Side-chain changes in a minibinder against a streptococcal HIT family protein

Our target was a Streptococcus protein of the HIT, or histidine triad, family. The site combined strand, loop and helix residues, some hydrophobic and some polar, and a 63-residue minibinder lay across it with two helices. Every complex here was computed, and every binding outcome was a prediction rather than a measurement.

The target sequence was: MKNCIFCKEITDSHILYQTPHFKLVFDIDPIQTGHLLLISNVHYGSITELPISALHDLIETQAYLVQLLETQLPIDGVTVASNDNYLMDDKTHFHIHLIPRRKEDGFWDTINIEQLSFSLEPFLEKLKR

The starting binder was: SLTPEQREFVELLLKGVYNYLRDLYAAEREALGSGAPRAEIARIQRYISMFEAMRDVFERELQ

Here is the predicted structure of the unmutated complex.
């Protein structure tokens, strides 16, 4: 059984806001003042597992929260990020980060990651509209 | 300077911060009393510091 803290350990008093498919809480280890998590009620391992009703709820709720953060706090904007599949901490389940930002706060400047080498051609051949 | 809607939002966030701090202070007391690893205690204390800073910002906005 997966030991998921989001399934079992979200304290009711920590929940700031709820929708039919999501809960809003502070990130316990914030990288910026006001760093929030929007966490799915159901244990999903990937955004590709969400039913259409949850996907609609996610996008509408994300847009609403971004607007509130940008209009109610003295910030320049919000970075929205999600780790999917194996990038997600194995003690959690599907969630998005809402990270308040200022221009030139160094957020992107600290990224130093290994560069991968692979062919994009198979992906591009599959990509159709 | 805050609109009623802005005040309500900041008050919601601040209530959440108070709830986190209550639980973090309890976790710190438990970790100190049980002799938890120094790294765990330091992590809890960092979380407390971050949430105290947020509390101070939001409280100032409501004044």
């Amino acid at each position: 059984m997966k030991n998921c803290i989001f399934c079992k350990e979200i304290t009711d008093s920590h929940i700031l806001y709820q929708t039919p498919h999501f809960k809003l809480v502070f990130d316990i280890d914030p990288i910026q003042t006001g760093h929030l998590l929007l966490i799915s009620n159901v244990h999903y391992g990937s955004i590709t597992e969400l039913p259409i009703s949850a996907l609609h709820d996610l996008i509408e709720t994300q847009a609403y929260l971004v607007q509130l953060l940008e209009t109610q706090l003295p910030i320049d904007g919000v970075t929205v990020a999600s780790n999917d599949n194996y990038l997600m901490d194995d003690k959690t389940h599907f969630h998005i980060h809402l990270i308040p930002r200022r221009k030139e706060d160094g957020f992107w400047d600290t990224i130093n990651i290994e560069q991968l080498s692979f062919s994009l051609e198979p992906f591009l051949e599959k990509l159709k509209r | 300077s805050l609109t009623p809607e802005q005040r309500e939002f900041v008050e919601l966030l601040l209530k959440g911060v108070y709830n986190y701090l209550r639980d973090l202070y309890a976790a710190e007391r438990e970790a100190l009393g049980s002799g938890a690893p120094r790294a765990e205690i330091a992590r809890i204390q960092r979380y407390i510091s971050m949430f105290e800073a947020m509390r101070d910002v939001f409280e100032r906005e409501l004044q």

The binder's first helix ran from the target's Gln72, past Phe26, to Ser13 and His14. Its second helix met the target's Phe26 and the loop from Ile28 to Thr33. Each mutant was made from the best design so far, which I'll call the reference, and compared with it.

We began with tyrosine in place of Phe9 and glutamate in place of Asn19, and the predicted outcome was a loss of binding. The tyrosine kept the old ring's contacts with the target's Leu68, Leu69 and Gln72, and added Leu73. The glutamate gave up a hydrogen bond to the backbone of target Ser13 and only grazed that residue. Either change could have been responsible, and neither was kept.

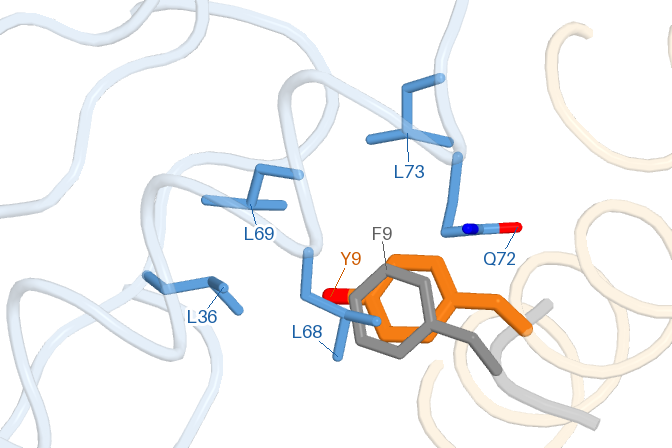
Tyrosine (orange) in place of Phe9 (gray), with target residues including Leu68, Leu69, Gln72 and Leu73 in blue. Only one of the repeated predictions is pictured each time, with dashes for its possible hydrogen bonds; the description keeps to bonds found in a majority of the models.

Next, glutamine in place of Phe9 lowered predicted binding sharply. Phenylalanine had rested against the target's Leu68 and Leu69, whereas this mutant could not be placed reliably on the target. A polar amide was probably a poor partner for those leucines, and the reference stood.

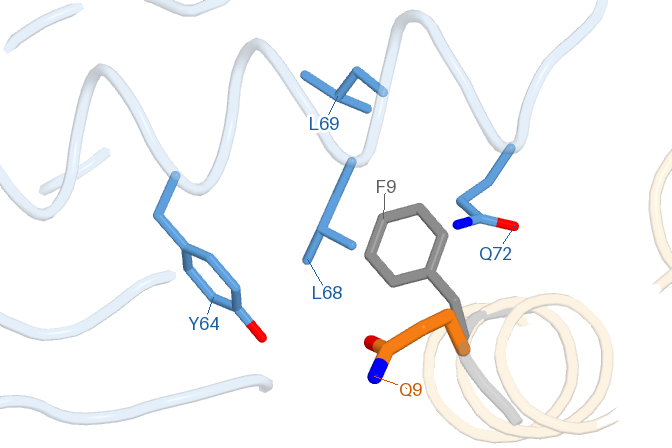
Glutamine in place of Phe9, laid onto the earlier design's pose, near target Leu68, Leu69 and Gln72.

The modeled complex suggested that methionine in place of Tyr20 tightened binding greatly. Tyrosine had touched the target's His14, Phe26 and Ile28 and hydrogen-bonded to the Phe26 backbone. Methionine retained only His14 and Ile28, while the binder's Met54 gained contact with target Pro30. Perhaps a slimmer, flexible side chain let the helices settle better, outweighing the lost bond. This mutant became the reference.

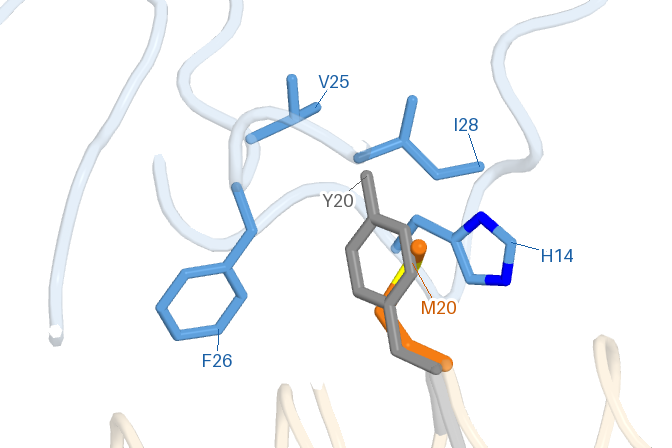
Methionine in place of Tyr20, beside target His14, Phe26 and Ile28.

The short version for tyrosine in place of Gly16: worse predicted binding. Glycine had hardly reached the target's Leu16 and Phe26. Tyrosine lay against both, as well as Ser13, His14 and Ile15, and hydrogen-bonded to the Ile15 backbone. Those added contacts did not explain the decline, and glycine stayed.

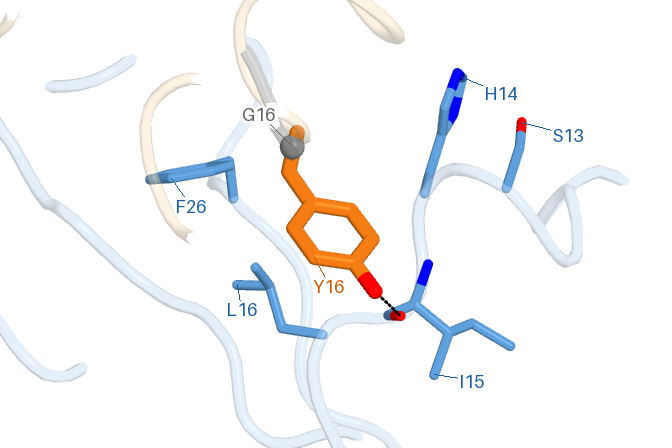
Tyrosine in place of Gly16, with target Ser13 through Leu16 and Phe26.

Think of lysine in place of Met50 as a predicted upgrade. Like methionine, it lay against the target's Asp29 and Pro30, but it added a salt bridge to Asp29 and a hydrogen bond to the Pro30 backbone. Its carbon chain apparently preserved the packing while its charged tip suited the acidic loop. We carried it forward.

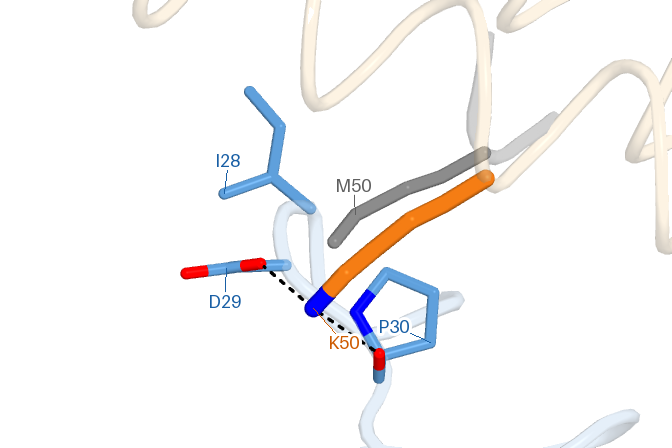
Lysine in place of Met50, near target Ile28, Asp29 and Pro30.

With proline in place of Arg46 and isoleucine in place of Phe58, modeled binding moved downward. Arginine's salt bridge to target Asp29 disappeared, and proline found no lasting contact. Isoleucine still touched target Thr33, as phenylalanine had. The lost charge and proline's tendency to disturb helices were plausible causes, but the smaller residue at 58 could also have mattered. Both were dropped.

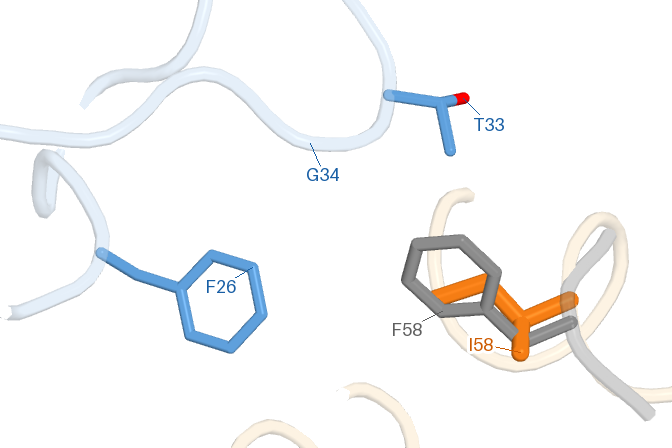
Isoleucine in place of Phe58, with target Phe26, Thr33 and Gly34.

The predicted outcome of tyrosine in place of Asn19 was no real difference in binding. The ring still leaned on target Ser13, without asparagine's hydrogen bond to its backbone. That bond therefore seemed dispensable, at least when packing remained. The reference kept asparagine.

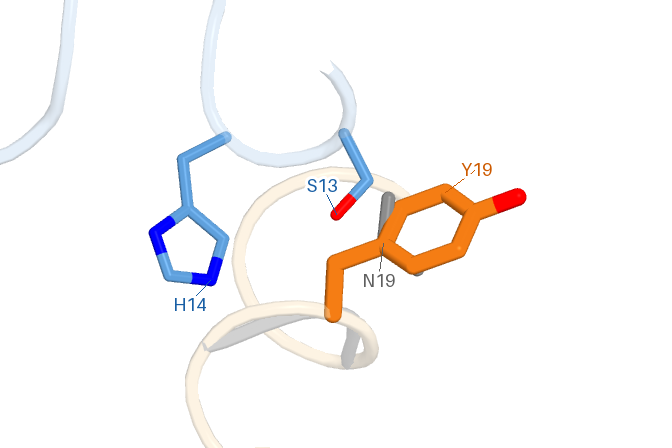
Tyrosine in place of Asn19, beside target Ser13 and His14.

In the next mutant, leucine in place of both Asp23 and Met54 lowered computed binding steeply. Aspartate had hydrogen-bonded to target His14, and methionine had nestled among target Phe26, Pro30 and Thr33. The mutant gave no trustworthy arrangement to inspect, so I can't separate the loss of a polar partner from a poor fit of branched leucine. Neither change went forward.

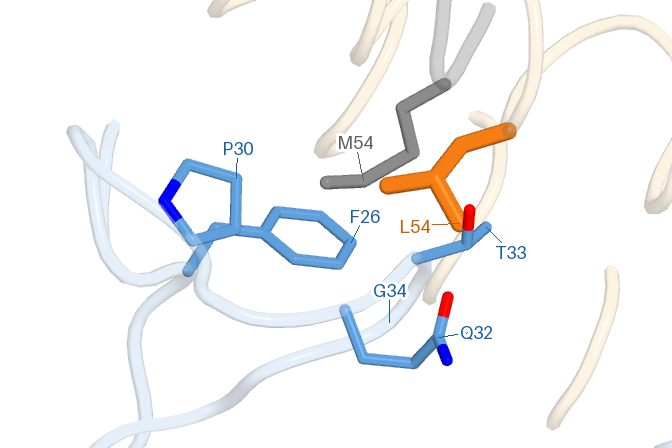
Leucine in place of Met54, with target Phe26, Pro30 and Thr33.

Modeling suggested that alanine in place of Phe51 loosened binding greatly. The ring had spanned the target's Phe26, Ile28 and Pro30, and alanine held on to none of them. Other binder residues rearranged: Met20 and Phe58 picked up target Phe26, while Met20 lost target His14 and Met54 lost target Pro30. Removing the ring probably hollowed out the hydrophobic center, and Phe51 stayed.

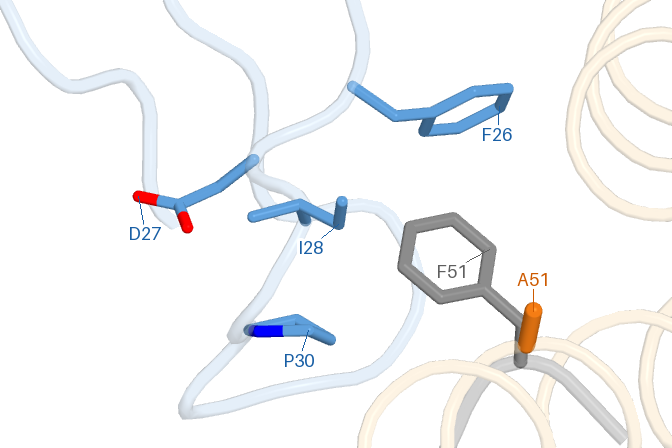
Alanine in place of Phe51, facing target Phe26, Ile28 and Pro30.

For asparagine in place of Phe58, the prediction in brief was far worse binding. Contact with target Thr33 vanished both here and at the binder's neighboring Val57. A small polar side chain seemed unable to support this patch, so the reference was unchanged.

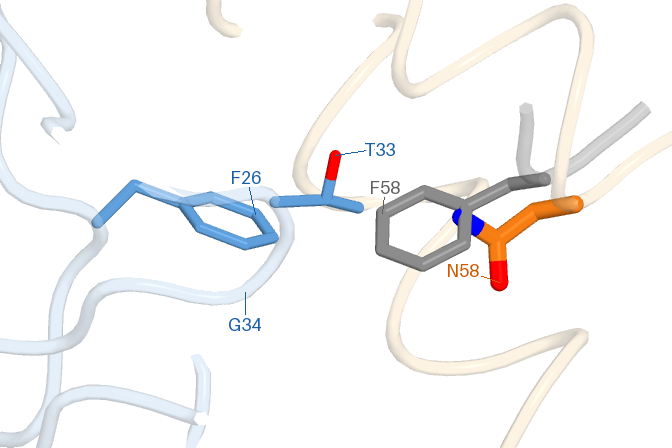
Asparagine in place of Phe58, near target Phe26, Thr33 and Gly34.

You can think of tryptophan in place of Phe51 as a computed downgrade. It kept the target's Phe26 and Ile28 and added a hydrogen bond to the Ile28 backbone, but both it and the binder's Met54 lost target Pro30. The larger ring may have fitted the loop less closely, and it was set aside.

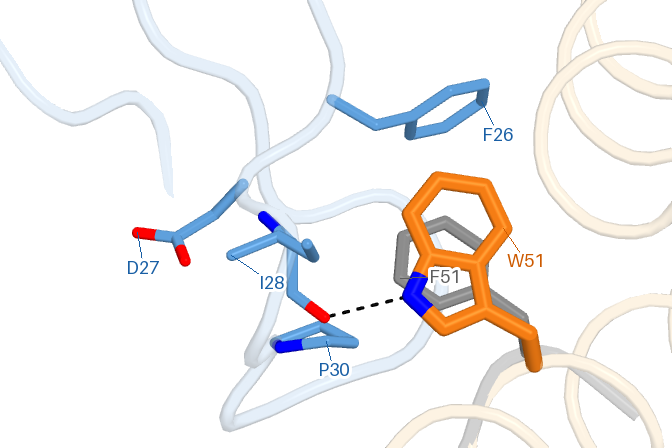
Tryptophan in place of Phe51, with target Phe26, Ile28 and Pro30.

According to the model, tyrosine in place of Val17 sent binding far downward. It touched target Phe26, as valine had, and hydrogen-bonded to the backbone of target Gly34. Meanwhile, the binder's Met54 exchanged target Phe26 for Gln32. The extra bulk may have crowded that methionine out of position. Valine remained.

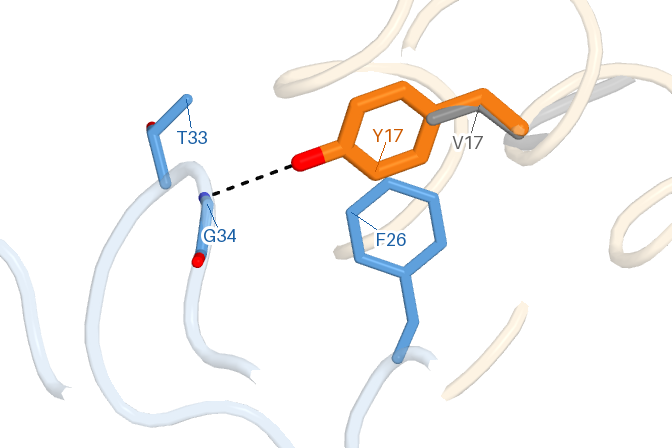
Tyrosine in place of Val17, near target Phe26, Thr33 and Gly34.

The outcome of serine in place of Asp23 and methionine in place of Glu61 was a predicted gain in binding. Serine kept the hydrogen bond to target His14 without aspartate's packing, and the binder's Arg22 lost its bond to target Ser13. Methionine settled against target Pro74, which glutamate had only brushed. Either the new hydrophobic contact or the removal of negative charge might have helped. The pair entered the reference together.

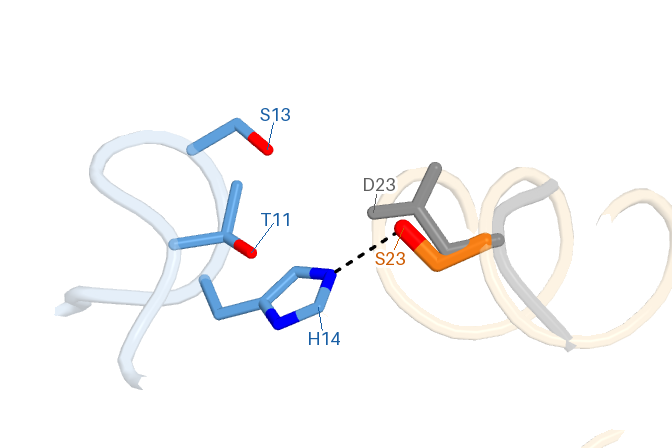
Serine in place of Asp23, beside target Thr11, Ser13 and His14.

Then tryptophan in place of Lys50 lowered expected binding. It preserved the packing and backbone hydrogen bond at target Pro30 and reached Ile31 and Gln32, but forfeited the salt bridge to Asp29. The binder's Phe51 also lost target Pro30. As in the comparison with methionine, positive charge appeared more useful here than hydrophobic surface, and lysine stayed.

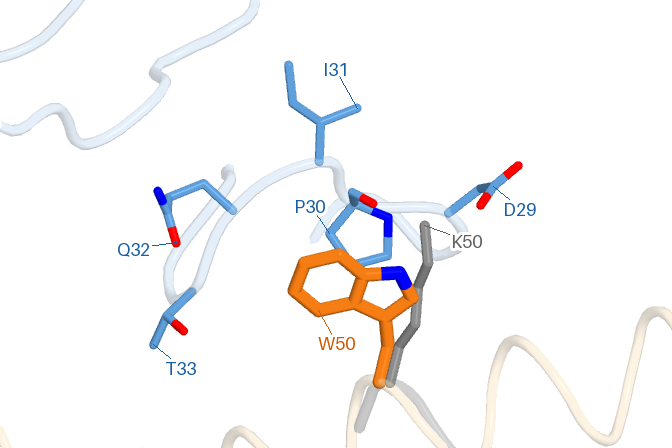
Tryptophan in place of Lys50, along target Asp29 through Thr33.

The modeled complex indicated that tyrosine in place of Phe9, with leucine in place of Tyr47, loosened binding. Both positions kept their target partners: Leu68, Leu69, Gln72 and Leu73 for the first, Ile28 and Asp29 for the second. The binder's Glu5 even gained a hydrogen bond to target Gln72, so the contacts offered no clear explanation. Both mutants carrying Tyr9 fared worse, but neither isolated it. We kept the reference.

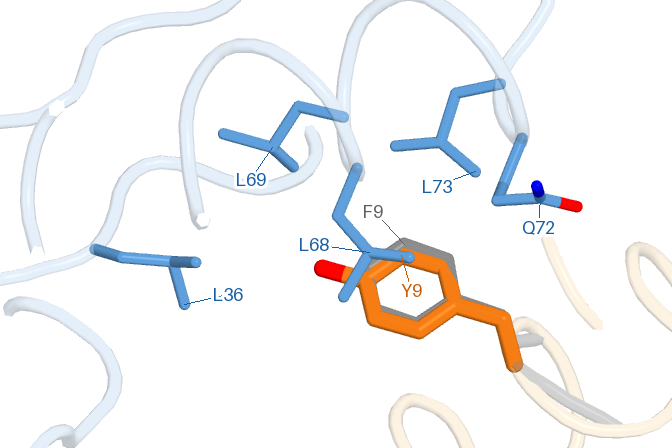
Tyrosine in place of Phe9, among target Leu68, Leu69, Gln72 and Leu73.

In short, tyrosine in place of Phe51 was predicted to leave binding about the same. It retained the target's Phe26, Ile28 and Pro30 and added a hydrogen bond to the Asp27 backbone. Taken with alanine and tryptophan, this suggested that ring size mattered more than an extra bond. Phenylalanine was retained.

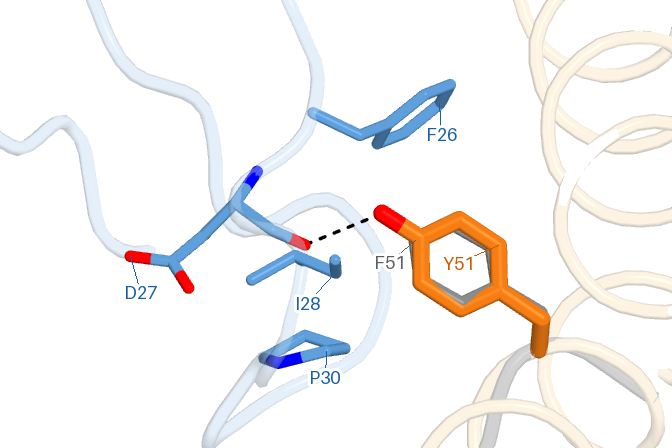
Tyrosine in place of Phe51, with target Phe26, Asp27, Ile28 and Pro30.

The best design overall thus carried methionine in place of Tyr20, serine in place of Asp23, lysine in place of Met50 and methionine in place of Glu61. Its predicted binding was far better than the start's, and its interface was modeled with confidence.

Its sequence was: SLTPEQREFVELLLKGVYNMLRSLYAAEREALGSGAPRAEIARIQRYISKFEAMRDVFERMLQ

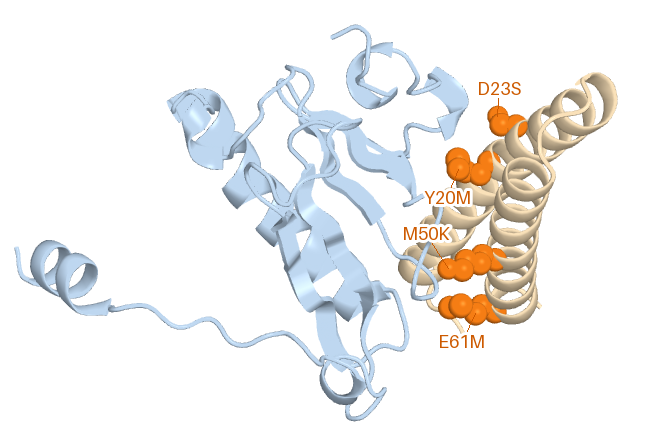
The final complex, with the target pale blue, the binder pale orange and the side chains that differ from the start as orange spheres.

So what did this target want from a binder? The predictions favored a closely fitted hydrophobic center. That meant a phenylalanine-sized ring at binder position 51 over target Phe26, Ile28 and Pro30, compact valine at 17, and flexible methionine at 20, with the binder's Leu13 and Met54 packed alongside. They also favored phenylalanine at 9 against the target's leucines and at 58 against target Thr33.

Around that center, they favored positive charge near target Asp29, from lysine at 50 and possibly arginine at 46. Serine at 23 facing target His14 and methionine at 61 facing target Pro74 were favored as a pair, while position 19 accepted asparagine or tyrosine. They argued against polar amides at 9 and 58, a much smaller or larger side chain at 51, and bulky rings at 16, 17, 20 and 50, even where those rings offered hydrogen bonds to the target.